# Reading a nanobody interface with a DUF4242 protein

The starting design is a 116-residue nanobody modelled against a bacterial DUF4242 domain-containing protein. Its CDR3 loop lies against a target helix and nearby loops, while CDR1, CDR2 and part of the framework gather around a target strand and the loop leaving it.

Target sequence: MKTIQIILVLIVFTMHYTQAQQKNQSAIKNNDSMKTYVIERIIPGAGNLTPEQLKAISQTSCTVLKEMGPRISWQHSYVTGDKVYCVYKAENKETIDEHAKKGGFPANSVNEVATIISPVTAEQ

Starting binder sequence: EVQLVESGGGLVQPGRSLTLSCAASGFTVSIDIMGWYRQAPGKQRELVAAIAGDKTQYADSVKGRFTISRDNAKNSIYLQMNSLRPEDTALYYCAAFLFKSLWTYWGQGTQVTVSS

Predicted complex (target, then binder):
Amino acid sequence: MKTIQIILVLIVFTMHYTQAQQKNQSAIKNNDSMKTYVIERIIPGAGNLTPEQLKAISQTSCTVLKEMGPRISWQHSYVTGDKVYCVYKAENKETIDEHAKKGGFPANSVNEVATIISPVTAEQ
Amino acid sequence: EVQLVESGGGLVQPGRSLTLSCAASGFTVSIDIMGWYRQAPGKQRELVAAIAGDKTQYADSVKGRFTISRDNAKNSIYLQMNSLRPEDTALYYCAAFLFKSLWTYWGQGTQVTVSS
Repeated sequence: MKTIQIILVLIVFTMHYTQAQQKNQSAIKNNDSMKTYVIERIIPGAGNLTPEQLKAISQTSCTVLKEMGPRISWQHSYVTGDKVYCVYKAENKETIDEHAKKGGFPANSVNEVATIISPVTAEQ
Repeated sequence: EVQLVESGGGLVQPGRSLTLSCAASGFTVSIDIMGWYRQAPGKQRELVAAIAGDKTQYADSVKGRFTISRDNAKNSIYLQMNSLRPEDTALYYCAAFLFKSLWTYWGQGTQVTVSS
């Protein structure tokens, strides 16, 4: 009785530990496979959008991203006079194209980021 | 179905005027953002003018020469182009950004050629 109960408890702990390790390993691999993209979108008069309009657009984008899951992550966007430059992390370009179709944001161009430089780079 | 149909392009002499029209269907032009873009051969498409409500925006290269306007009764926008220059030669596109869909729609374009 005691020996069988100890064995069953150890089996259950081992199975939970293995499942947790496999789940954690999959999350790490997904993060390592993520690439950064800069997406140019054309919106006439984008620089004249009000804070309320920008909030509404952002909320719609977040809803689409939740539906797509962890394969894509919106970092931020730069809004200019008639263009919006969006920074995303995604598995591949096809995932960006899927987001564009679902969100209704056609991309004028999609560019994978090779590297990021800054004033810190000058101090190497 | 959203449609944008441009008209009024053609061949004109430098210094002359031309009016472009864009008839919209499937949405109401008074609510959303409307604009004119142009693309010359070998160049990127660029904003010429935009209108949203009472606010207008112009590219620096056309300010003072071009005027965007809206006619809500005809569900249309216009581009009055005065003092035309050879550098204005391009394919001109009507564009609309609809808040309901968050999509930018394009017409097929109308050619403007400014030449002697």

Numbering is sequential along each chain and follows no antibody scheme. The binder's Phe97, Phe99 and Leu102 cover a largely hydrophobic target patch that includes Ile43, Leu49, Ile57 and Phe105. Binder Ile33, Tyr37 and Ala50 surround target Pro44, and binder Thr104 hydrogen-bonds to the backbone of target Ile42.

All structures and outcomes here come from computation, not experiment. Each mutant is made from the running best, initially the starting design, and compared with it.

## CDR3 against the helix and neighbouring loops

Is the combination F97Q, L102I and W103M likely to harm binding? Yes, it is predicted to be harmful, and the starting design stays. Originally, binder Phe97 touches target Ile43 and Ile57, Leu102 meets target Ile57, Thr60 and Phe105, and Trp103 covers target Gly104 to Pro106. The mutant has no reliable pose, and no single mutation can be blamed.

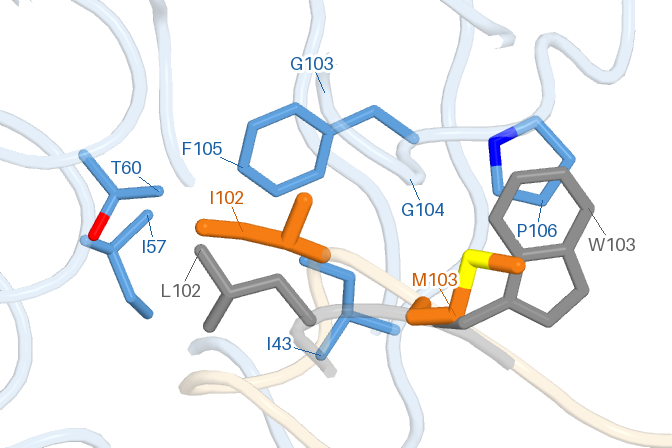
L102I and W103M are laid onto the earlier pose near target Ile57, Thr60 and Phe105, with old side chains gray, new ones orange and target residues blue. Dashes in these pictures mark polar contacts in a single prediction; the description keeps to bonds found in a majority of the models.

Does W103T disrupt association with the target? No, predicted association improves greatly, and this mutant becomes the running best. Tryptophan's packing against target Gly104, Phe105 and Pro106 gives way to a threonine hydrogen bond with the Gly104 backbone, and binder Ile33 gains contact with target Gly45. Shedding bulk may let the loop settle better, so the new bond need not be the whole explanation.

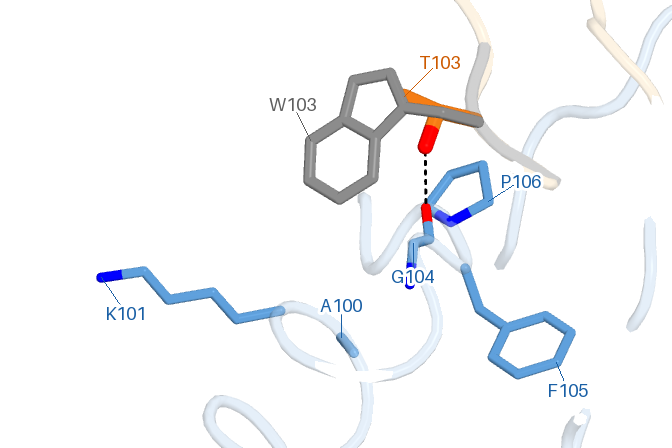
W103T is shown beside target Gly104, Phe105 and Pro106.

Does F99I hurt binding? Yes, modelled binding weakens, so Phe99 stays. The ring rests on target Leu49 and Gln53, whereas isoleucine meets target Ala56 and Ile57 and bonds through its backbone to Thr60. Binder Ile33 trades target Gly45 for Leu49, Leu102 gains target Ser61, and Phe97 loses target Pro44. The rearranged contacts apparently fail to repay those lost.

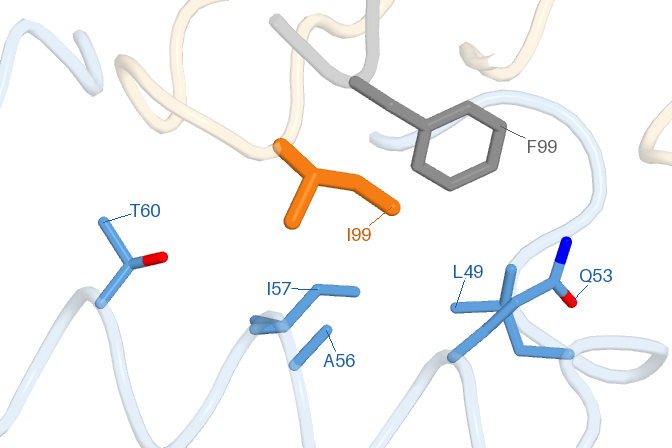
F99I is shown among target Leu49, Gln53, Ala56, Ile57 and Thr60.

If F99L were made, would binding suffer? Yes, it is predicted to suffer, and the mutation is dropped. Leucine keeps the contact with target Gln53 but loses Leu49. Since both aliphatic replacements give up that contact, the ring's reach probably matters beyond hydrophobicity alone.

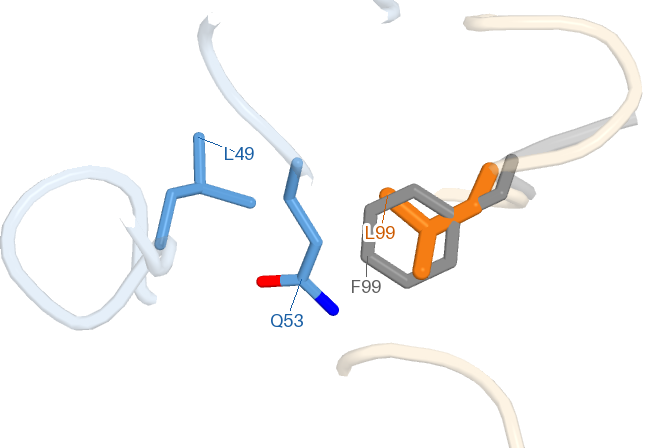
F99L is shown against target Leu49 and Gln53.

## Around target Pro44

What is the expected effect of F97S? It is expected to diminish binding sharply, so Phe97 stays. In the running best, this ring bridges target Ile43, Pro44 and Ile57. The mutant cannot be placed with confidence, but a small, polar serine would plausibly leave that nonpolar surface uncovered.

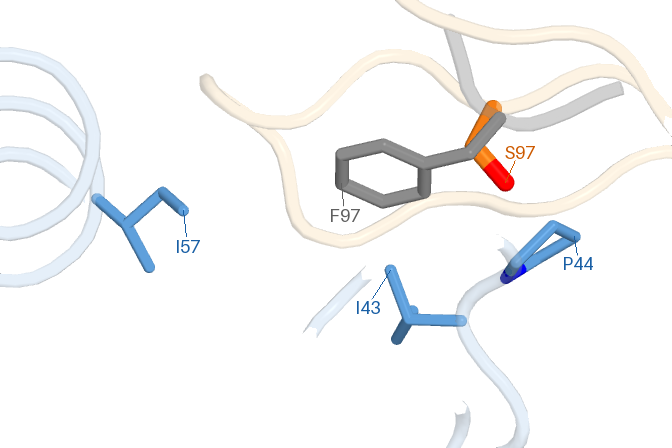
F97S is shown with target Ile43, Pro44 and Ile57.

How would you characterise the effect of A95M? It is strongly unfavourable for predicted binding and is not kept. Binder Ala95 only grazes target Pro44, and the mutant has no dependable pose. There may simply be too little room for methionine: a light contact need not mean an empty pocket.

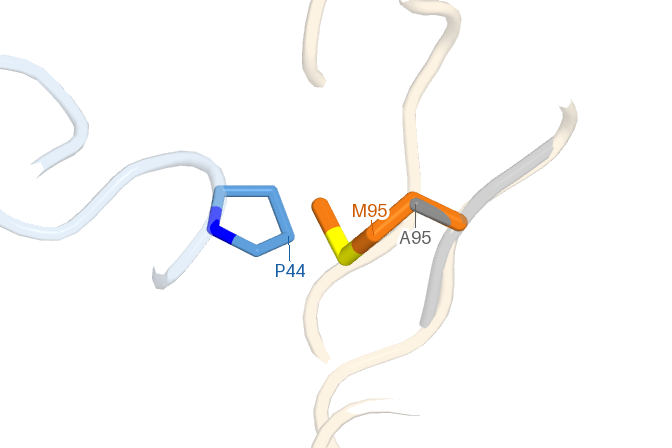
A95M is laid onto the earlier pose beside target Pro44.

Is I33V likely to be harmful? Yes, computed binding worsens, and the running best is unchanged. Isoleucine in CDR1 touches target Pro44 and Gly45, while valine, a carbon shorter, reaches only Pro44. This suggests that reaching Gly45 is useful.

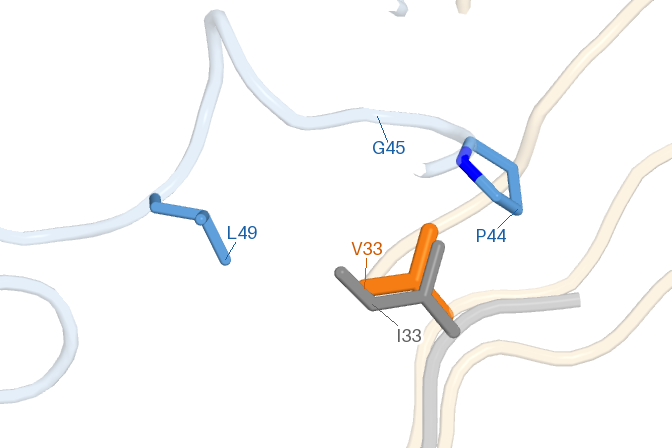
I33V is shown near target Pro44, Gly45 and Leu49.

## Along the CDR3 loop

Do F99H, L102D and T103H together disrupt association? Yes, predicted association is severely disrupted, and none is kept. The original residues supply packing on target Leu49, Gln53, Ile57, Thr60 and Phe105, plus hydrogen bonds to the target backbone at Gly104 and Phe105. No trustworthy pose emerges for the mutant. Burying aspartate's charge in leucine's place could be costly, though that effect is not isolated.

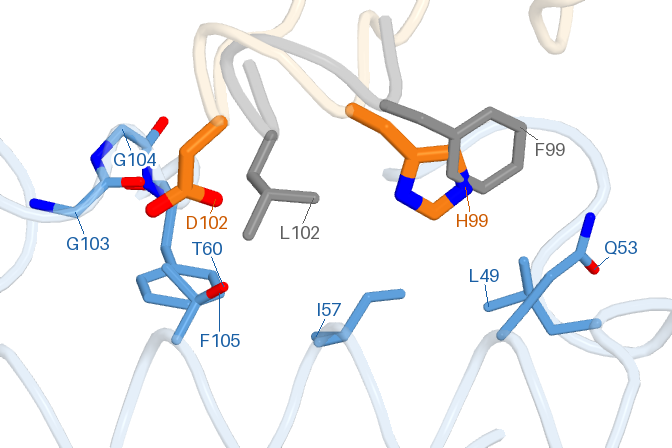
L102D and F99H are laid onto the earlier pose near target Leu49, Gln53, Ile57 and Phe105.

Does T104W hurt binding? Yes, it hurts predicted binding badly, so Thr104 stays. This binder threonine hydrogen-bonds to the backbone of Ile42 in the target strand. Tryptophan removes the hydroxyl and adds a large ring, either of which might explain why the mutant finds no convincing fit.

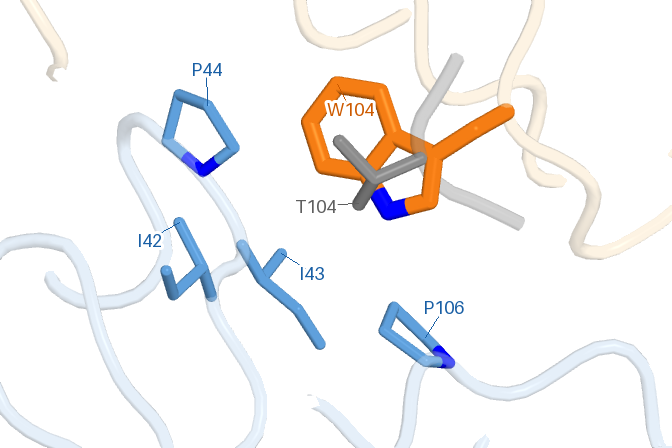
T104W is shown with target Ile42, Ile43, Pro44 and Pro106.

If A96L, F97N and T103I were made, would binding suffer? Yes, modelled binding suffers heavily, and all are discarded. Binder Ala96 brushes target Pro44, Phe97 covers the hydrophobic patch, and Thr103 bonds to target Gly104. The mutant's placement is uncertain. Losing the ring is a reasonable suspect given F97S, but the other mutations may contribute.

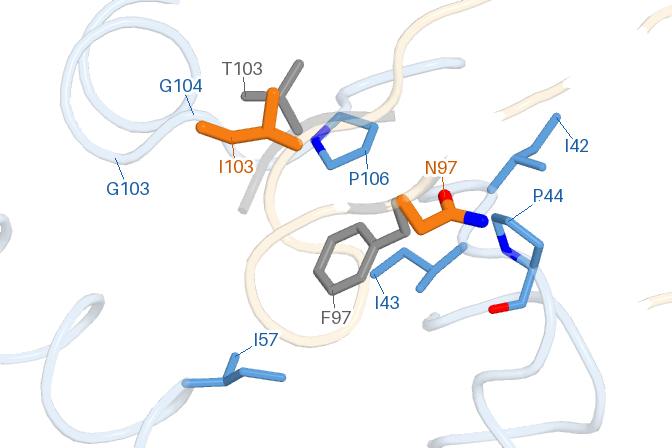
T103I and F97N are laid onto the earlier pose near target Ile43, Pro44, Ile57 and Gly104.

What should we expect from S101P? It is expected to reduce binding greatly and is not retained. Binder Ser101 only skims target Gly103 and Gly104, and the mutant lacks a reliable pose, so contacts do not explain the loss. Proline restricts the backbone and removes its amide hydrogen, which may distort CDR3.

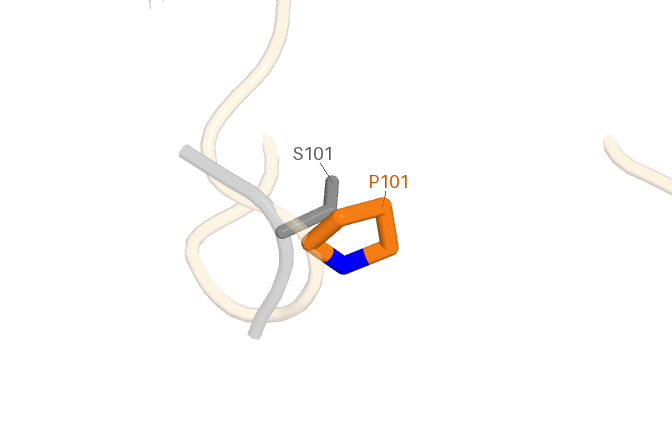
S101P is shown with no target residue close enough to draw.

## CDR1 and CDR3 against the target backbone

How would you characterise the effect of I33N? It is strongly favourable for predicted binding, and joins W103T in the running best. Where isoleucine merely rests against target Pro44 and Gly45, asparagine hydrogen-bonds to their backbone. A loop with nonpolar residues still exposes polar backbone groups, and a similarly sized amide side chain appears to suit them better.

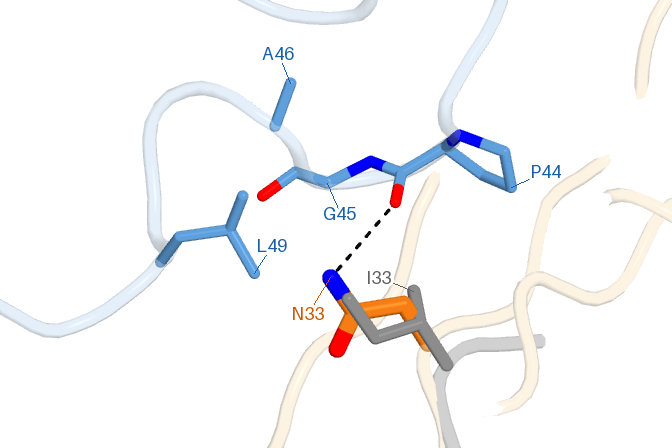
I33N is shown beside target Pro44, Gly45, Ala46 and Leu49.

Is the combination D32N, L102M and T103G likely to be harmful? No, it is predicted to be beneficial, and all three enter the running best. Binder position 32 has no stable target contact before or after. Met102 keeps leucine's contacts with target Ile57, Thr60 and Phe105 and adds Ala56. The binder's new Gly103 loses threonine's hydrogen bond and only brushes target Gly104 and Pro106, while binder Asn33 and Tyr37 gain packing against target Pro44.

Methionine's reach and glycine's flexibility may improve the fit, but credit cannot be divided among the mutations. The hydrogen bond from position 103 is evidently dispensable in this combination.

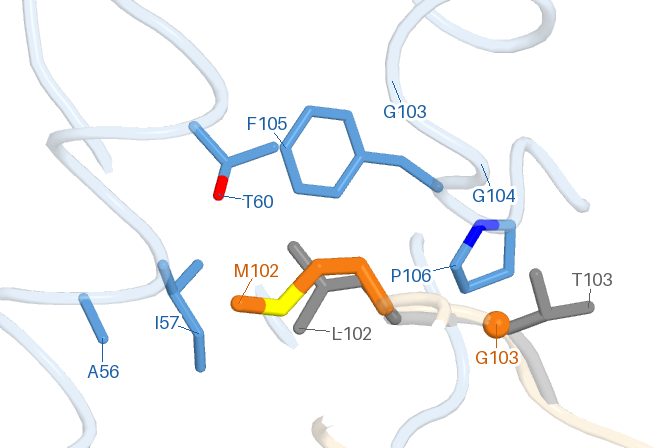
L102M and T103G are shown with target Ala56, Ile57, Thr60 and Gly104 to Pro106.

Does T104R disrupt association? Yes, computed association is far poorer, and Thr104 stays. Besides bonding to target Ile42, the threonine now also touches target Pro106. Arginine gives no credible pose. As with tryptophan, a large side chain seems unable to replace a compact hydrogen-bonding one beside the strand.

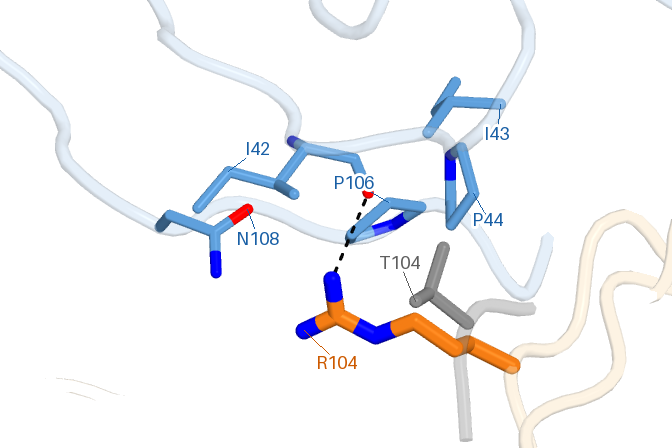
T104R is shown near target Ile42, Pro106 and Asn108.

## CDR2 and the surface flanking target Pro44

Does Q57Y hurt binding? Yes, predicted binding falls steeply, so Gln57 stays. This CDR2 glutamine hydrogen-bonds to the backbone of target Gly81. The mutant cannot be positioned reliably; a rigid tyrosine probably fails to reproduce the geometry of the flexible amide side chain.

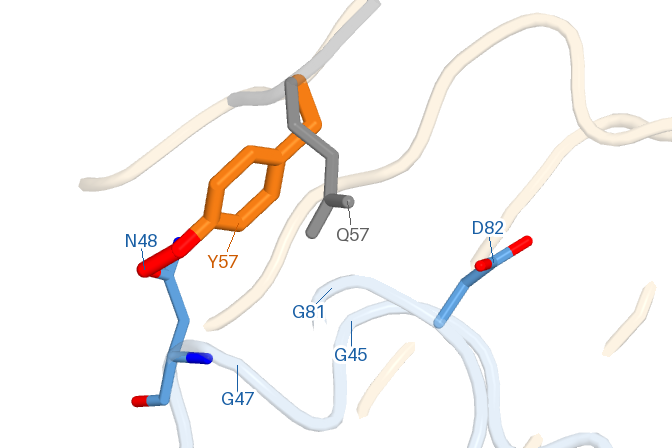
Q57Y is shown near target Asn48, Gly81 and Asp82.

If N33F were made, would binding suffer? Yes, it is predicted to suffer greatly, and Asn33 is retained. Phenylalanine's side chain cannot make asparagine's hydrogen bonds to target Pro44 and Gly45, and it may crowd that loop. With no dependable pose for the mutant, this remains an inference.

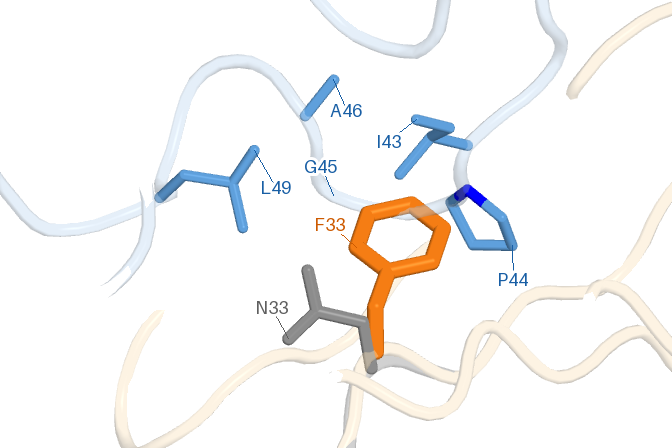
N33F is laid onto the earlier pose beside target Pro44, Gly45 and Leu49.

What is the expected effect of F97D? It is expected to diminish binding drastically, so Phe97 stays. The ring lies on target Ile43 and Ile57, and the mutant has no well-defined placement. Like serine, aspartate removes a broad nonpolar surface, and its charge would probably be costly to bury.

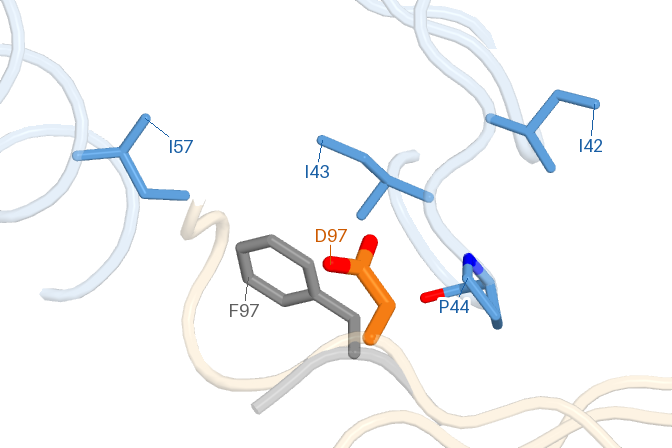
F97D is laid onto the earlier pose near target Ile43, Pro44 and Ile57.

## The whole interface

The best design overall carries D32N, I33N, L102M and W103G, the last by way of threonine. Its predicted binding is far better than the starting design's, and its interface is modelled with confidence.

Final binder sequence: EVQLVESGGGLVQPGRSLTLSCAASGFTVSINNMGWYRQAPGKQRELVAAIAGDKTQYADSVKGRFTISRDNAKNSIYLQMNSLRPEDTALYYCAAFLFKSMGTYWGQGTQVTVSS

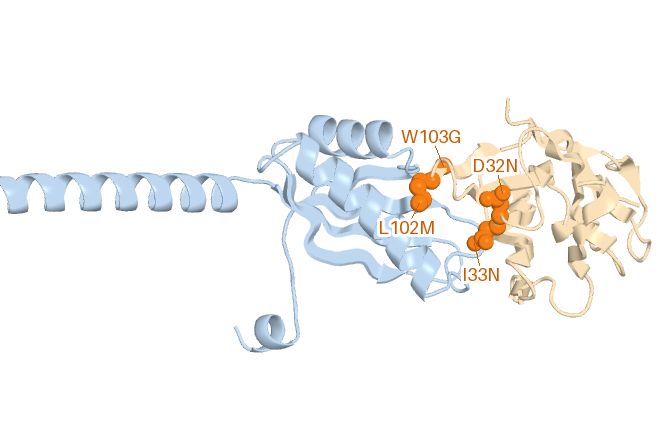
The final complex has the target in pale blue and the binder in pale orange, with side chains that differ from the start as orange spheres.

The predictions favour hydrophobic cover for the target's helix and adjoining loops: binder Phe97 on target Ile43 and Ile57, Phe99 on target Leu49 and Gln53, and methionine or leucine at binder position 102 against target Ile57, Thr60 and Phe105. Exposed target backbone is best met by polar side chains, with binder Asn33 at Pro44 and Gly45, binder Gln57 at Gly81, and binder Thr104 at Ile42. Binder position 103 does best small, as threonine or, in the final combination, glycine. The binder's Tyr37, Leu47, Lys55 and Trp106 also contact the target, but no mutant tests them.

On the binder, the predictions argue against small polar or charged residues at 97, leucine or isoleucine at 99, proline at 101, valine at 33, and bulky side chains at 33, 57, 95, 103 and 104.